The binder covers a patch of strands and adjoining loops on BamE, an outer membrane protein assembly factor from Microcystis. This surface mixes aromatic and aliphatic side chains with acidic residues and exposed backbone. All structures and outcomes here are computed, so every statement about binding reflects a calculation and not a measurement.

The target sequence is: MREEILGELKLDLSAQQVIQLLGNPTQKGQVEFWAGDALYHQYWYYPNQGITLSMASETEKGQQNIAFIKLVSPSTLPTKRGITIGSSIEEVSLAYAKEKDQEMSIPDQTFVAGSIYGGLIFTFDQGRVIEIFLGAAAE

The starting nanobody, numbered sequentially along its chain, is: QLQLVESGGGLVQAGGSMRLSCAASRNISRDPVGWHRQAPGKQRELVAKIRGTSTKYADSVKGRFTISRDNTKNTVYLQMNSLKVEDTAVYYCAAAGYRSGANYWGQGTQVTVSS

Predicted complex (target, then binder):
Amino acid sequence: MREEILGELKLDLSAQQVIQLLGNPTQKGQVEFWAGDALYHQYWYYPNQGITLSMASETEKGQQNIAFIKLVSPSTLPTKRGITIGSSIEEVSLAYAKEKDQEMSIPDQTFVAGSIYGGLIFTFDQGRVIEIFLGAAAE
Amino acid sequence: QLQLVESGGGLVQAGGSMRLSCAASRNISRDPVGWHRQAPGKQRELVAKIRGTSTKYADSVKGRFTISRDNTKNTVYLQMNSLKVEDTAVYYCAAAGYRSGANYWGQGTQVTVSS
């Protein structure tokens, strides 16, 4: 779990690398300072690909890198172990059993897997993955 | 919901040491956490931050302050050594909720360094 990938996306890719892989985002949010990590965050939205990124920088106009990634429909991007939007709870459980956070996971709703540097959160609706989140496990 | 409660502040002589604690209402071992401080009449500033095992410090506290985490107690610490009068401030911990887009703050704890 130390290094997880969603298709070709991973944490800490630079803004230039993101543009090379995905092109320009459809929309960028405002740059906002987040006190918890003391970084400036800006959302980059790719709705046609089902991707939302938070791009973070040390200064308001500084170099940006991926802080976290959210996938929803219509994303087809797989995790390193082959889980996609639409995968079953059983497929997630088999792929990530050894990494499951029992305390943070909620049966039939949320499966939390990951390490202290980043982790995966799968959200389910009716037994299927509707959201994949790669980043710090919060909430 | 995440609640953060700071403790450990108080009065200390210059040159002394003090440890602050930030206790969380849930597991925050994967959340980014930062300590901030606000001196009278000044803006709140970052002191130290931790994400996983990665740490970063403001230049004014490097070598004197250490941020750490206790995996078993949902607690982040700020060890402050070689304290100076200019370290006098209210110290706040903050945590980032990446999925929610929320920042959570504690109530703050006063640190007063006397000469």
């Amino acid at each position: 779990m130390r290094e997880e990938i969603l298709g070709e996306l991973k944490l800490d890719l630079s803004a230039q690398q993101v543009i090379q892989l995905l092109g320009n985002p459809t929309q960028k949010g405002q740059v906002e300072f987040w006190a918890g990590d003391a970084l400036y965050h800006q959302y980059w939205y790719y709705p046609n690909q089902g991707i939302t990124l938070s791009m973070a920088s040390e200064t308001e106009k500084g170099q940006q890198n991926i802080a976290f990634i959210k996938l929803v429909s219509p994303s087809t991007l797989p995790t390193k172990r082959g889980i996609t939007i639409g995968s079953s709870i059983e497929e997630v459980s088999l792929a990530y059993a050894k990494e499951k956070d029992q305390e943070m996971s909620i049966p039939d709703q949320t499966f939390v897997a990951g390490s202290i540097y980043g982790g995966l959160i799968f959200t389910f609706d009716q037994g299927r993955v509707i959201e994949i989140f790669l980043g710090a496990a919060a909430e | 919901q995440l609640q953060l409660v700071e403790s450990g502040g108080g009065l200390v002589q210059a040159g002394g040491s003090m440890r602050l604690s930030c206790a969380a209402s849930r597991n925050i071992s994967r959340d980014p956490v930062g300590w901030h401080r606000q001196a009278p009449g000044k803006q709140r500033e970052l002191v130290a931050k931790i994400r996983g095992t990665s740490t970063k410090y403001a230049d004014s506290v490097k070598g004197r302050f250490t941020i750490s985490r206790d995996n078993t107690k949902n607690t982040v610490y700020l060890q402050m050594n070689s304290l100076k009068v200019e370290d006098t401030a209210v110290y706040y911990c903050a945590a980032a909720g990446y999925r929610s887009g929320a920042n959570y703050w504690g109530q703050g704890t006063q640190v007063t360094v006397s000469s």

In the starting model, the binder's CDR1, CDR3 and framework gather around target residues F33 to A38, with the backbone of binder V33 and G34 hydrogen bonding to that of target G36. CDR3 also reaches a hydrophobic face formed by target F68, I121 and F133.

The first step is Y104H, at a CDR3 tyrosine that only grazes target E139. The variant scores below the starting design. The histidine has no steady partner, and binder Y98 loses its packing on target W34 and its hydrogen bond to target D37. The tyrosine may therefore help to position the rest of its loop.

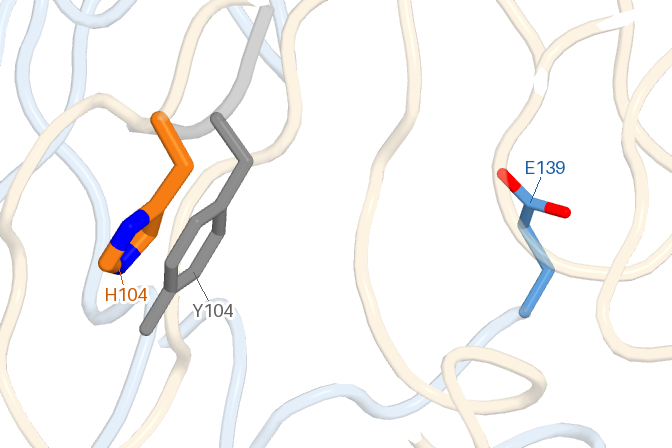
Y104H beside target E139, with the old side chain in gray, the new one in orange and the target in blue. Here and below, any dashes link polar atoms that lie close in one sampled model; the text goes by what most predictions agree on, which may be fewer bonds.

D31L+Y98R+S100I alters CDR1 and CDR3 together. Binder D31 rests on target A138, and binder S100 hydrogen bonds to target E139. Binder Y98 lies among target W34, H41, F68, F133 and A136 and hydrogen bonds to D37. This combination ranks far lower, and the model cannot place it reliably. Loss of the well-surrounded tyrosine is a plausible cause, although the replacements cannot be judged separately here.

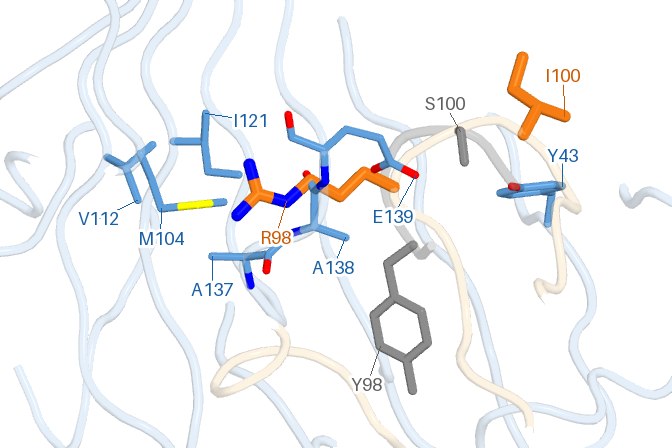
Y98R and S100I laid onto the earlier pose, near target Y43, M104, I121 and E139.

In N103D, the original CDR3 asparagine lies against target W34 and hydrogen bonds to the backbone of target A35 and G36. The variant ranks higher and becomes the running best. Aspartate keeps these contacts and adds packing against A35. A carboxylate is a strong hydrogen bond acceptor, which probably suits the exposed backbone NH groups.

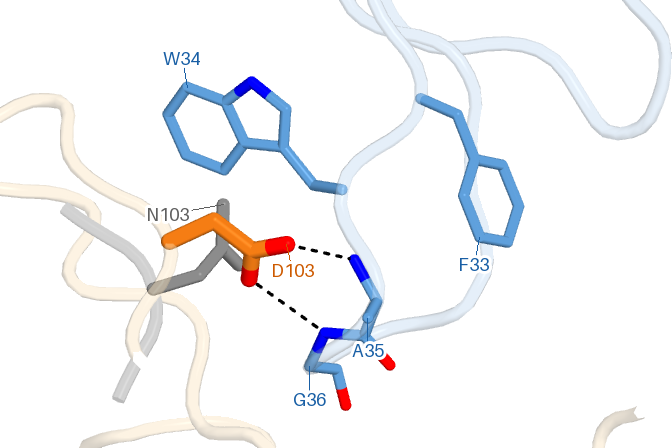
N103D beside target F33, W34, A35 and G36.

With D103 carried forward, Y98W replaces the tyrosine that now contacts target W34, D37, H41, A67, F68 and A136. By the model, this design is far less likely to bind. Tryptophan rests only on target F68 and G135 and makes no hydrogen bond to D37, suggesting that the larger ring does not fit the same space.

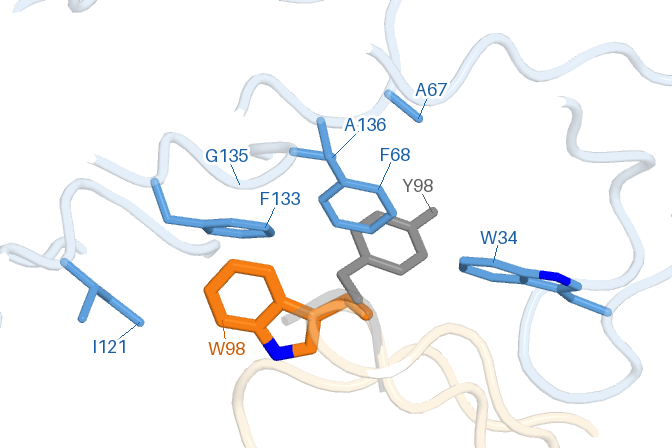
Y98W among target W34, F68, F133 and G135.

D103Y exchanges the aspartate that holds the backbone of target A35 and G36. The result scores far below the running best. No dependable arrangement of the complex emerges, perhaps because a bulky ring cannot approach this backbone as a short polar side chain does.

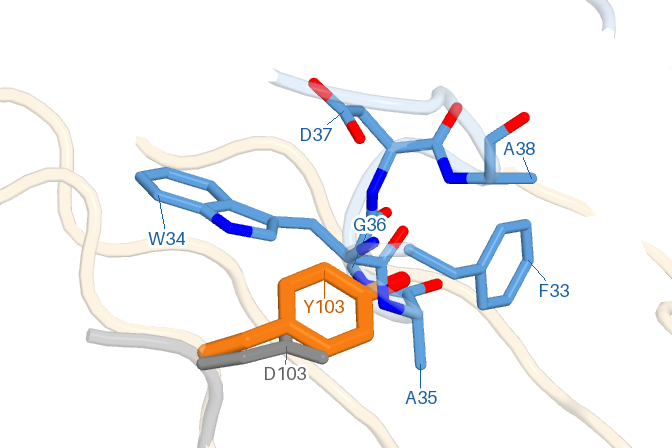
D103Y laid onto the earlier pose, beside target F33 to A38.

Y98H puts an imidazole in place of the phenol that spans target W34, D37 and F68. It ranks lower than the running best. Histidine retains the hydrogen bond to D37 and contacts with target W34, H41, F68 and A136, but no longer packs against D37 or A67. The smaller ring seems to supply the polar interaction while filling the site less completely.

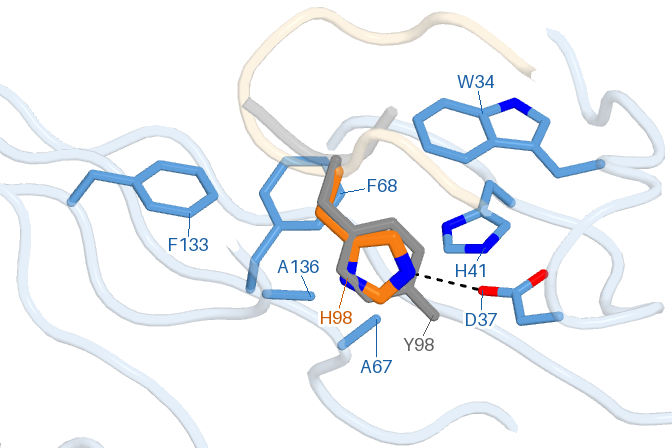
Y98H among target W34, D37, H41, A67 and F68.

The next step, D31L, changes a CDR1 aspartate that has no persistent target contact in the running best. The variant scores below that design. Leucine reaches target A137, and CDR3 gains backbone hydrogen bonds to target E139, but binder V33 loses its backbone bond to target G36. The added contacts apparently do not make up for that loss.

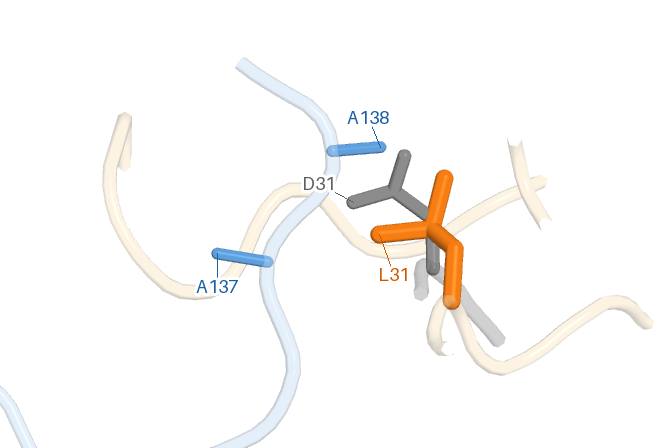
D31L beside target A137 and A138.

V33L lengthens the side chain of the CDR1 residue whose backbone pairs with target G36. The model rates it less likely to bind. Leucine only brushes G36, the hydrogen bond is gone, and binder H36 and A94 lose their packing on target F33 and A35, respectively. Valine's compact, branched shape may help hold the backbone in register.

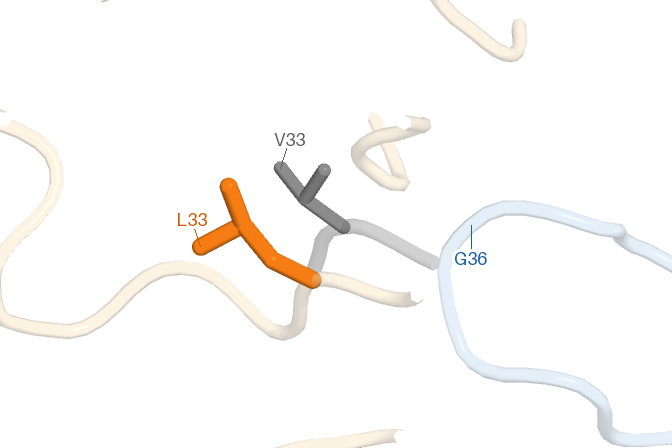
V33L beside target G36.

Y98L makes an aliphatic residue of the tyrosine that hydrogen bonds to target D37 amid W34, H41 and F68. This design ranks far lower. Leucine makes only glancing contact with target F68, F133 and A136, so hydrophobic character alone appears insufficient here.

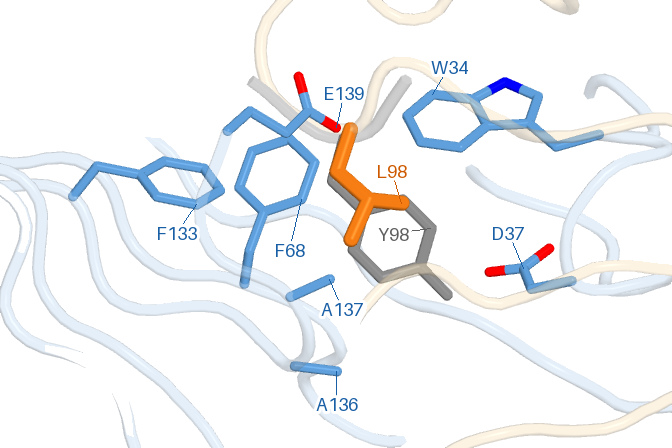
Y98L among target W34, D37, F68, F133 and A136.

A95S adds a hydroxyl to a CDR3 alanine in marginal contact with target G36. It scores far below the running best. Serine touches G36 just as lightly, but the backbone bond from binder V33 to G36 disappears, as does the packing of binder H36 on target F33. Even a small polar addition may disturb this closely fitted region.

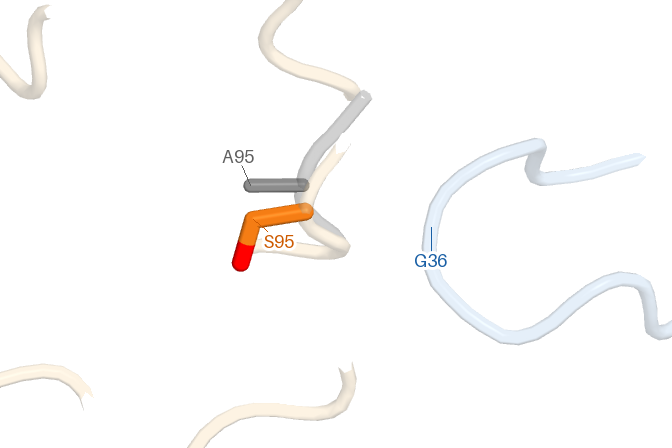
A95S beside target G36.

Y98F removes the hydroxyl from the tyrosine that bonds to target D37 and lies against W34, H41 and F68. The variant is far less likely to bind, by the model. Phenylalanine contacts only target I121 and A136. Since histidine keeps the D37 bond and suffers less, that bond probably anchors the ring in its site.

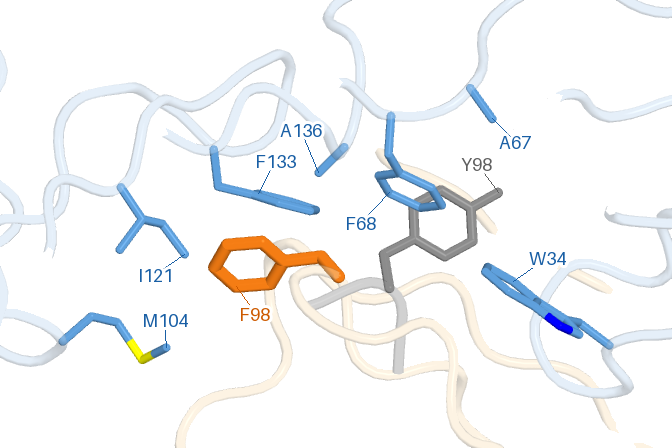
Y98F among target W34, F68, I121, F133 and A136.

G97D gives a side chain to a CDR3 glycine that skims target W34. The design scores above the running best and takes its place. Aspartate also just skims W34, and binder A96 loses its packing on target D37, so the contacts do not explain the gain.

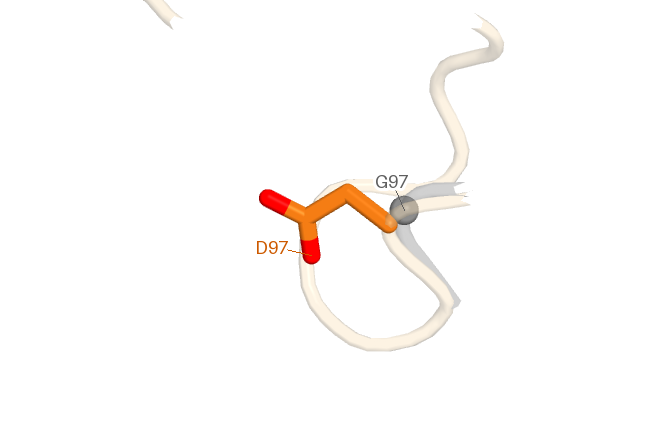
G97D, with no target residue close enough to be drawn.

On the design carrying D97 and D103 comes R51N+S54V+G101L. In CDR2, R51 rests on target A137 and S54 grazes target E139, while G101 in CDR3 lightly touches target W34 and Y43. Together the replacements rank far lower. Leucine packs against target Y43 and F68, but both CDR2 contacts fade, binder Y98 leaves target A67, and binder R99 loses its hydrogen bond to target T123. Either loop could be responsible.

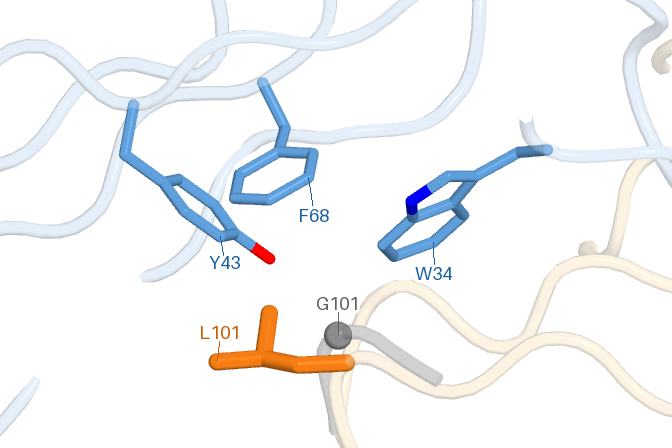
G101L beside target W34, Y43 and F68.

R99Y replaces the CDR3 arginine that lies across target I121 and F133 and hydrogen bonds to T123. It scores far below the running best. Tyrosine keeps the hydrophobic contacts without the hydrogen bond, and binder H36, A96 and Y98 lose packing on target F33, G36 and D37, respectively. In this setting, the ring may shift how the binder sits.

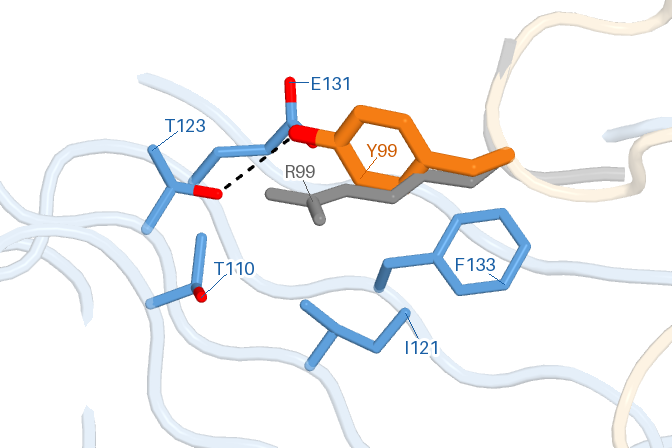
R99Y among target T110, I121, T123, E131 and F133.

R30Y+R99Y+S100R combines that replacement with two others. Binder R30 forms a salt bridge with target D101 and a hydrogen bond to the backbone of target S115, while binder S100 by now has no lasting contact. The combination ranks higher and becomes the running best. Binder Y30 hydrogen bonds to D101 and lies against target M104 and G114. Binder Y99 now bonds to target T123 as well as covering I121 and F133, and binder R100 finds no steady partner. The effect of Y99 thus seems to depend on the accompanying replacements, and none can be credited alone.

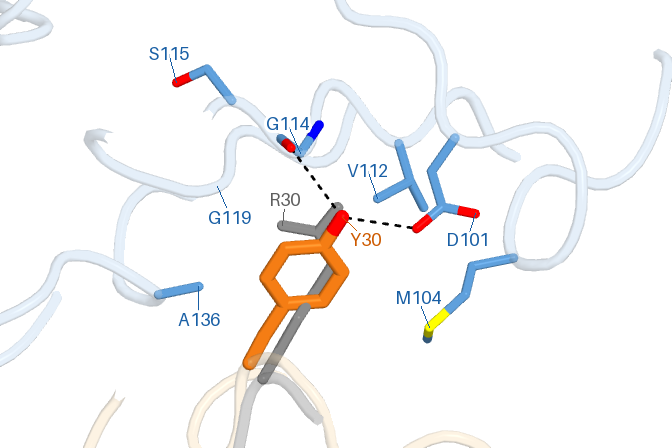
R30Y beside target D101, M104, G114 and S115.

The best design overall carries R30Y+G97D+R99Y+S100R+N103D. It ranks far higher than the start, and its interface is predicted with confidence.

Its sequence is: QLQLVESGGGLVQAGGSMRLSCAASRNISYDPVGWHRQAPGKQRELVAKIRGTSTKYADSVKGRFTISRDNTKNTVYLQMNSLKVEDTAVYYCAAADYYRGADYWGQGTQVTVSS

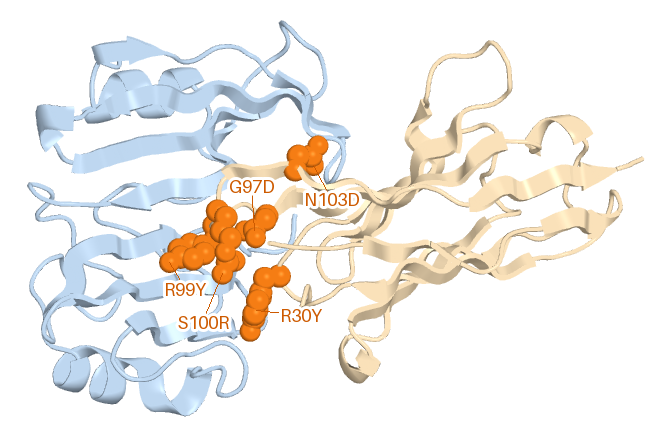
The final complex, with the target in pale blue, the binder in pale orange and the side chains that differ from the start as orange spheres.

The predictions favor a binder that fits closely around target F33 to A38. Binder V33 and G34 pair with the backbone there, supported by binder H36, A94 and W105. Binder position 103 calls for a short hydrogen bond acceptor, preferably aspartate. Position 98 calls for tyrosine, whose ring fits among target W34, H41 and F68 while its hydroxyl can reach D37. Tyrosines at binder 30 and 99 combine packing with hydrogen bonds to target D101 and T123, but are supported only as a set with R100. Aspartate is favored at binder 97 for reasons the contacts leave open. The predictions disfavor W, H, L or F at binder 98, tyrosine at 103, and R99Y alone. They also caution against D31L, V33L, A95S and Y104H, where the original side chains have little contact with the target yet their replacement loosens the modelled hold on its central stretch.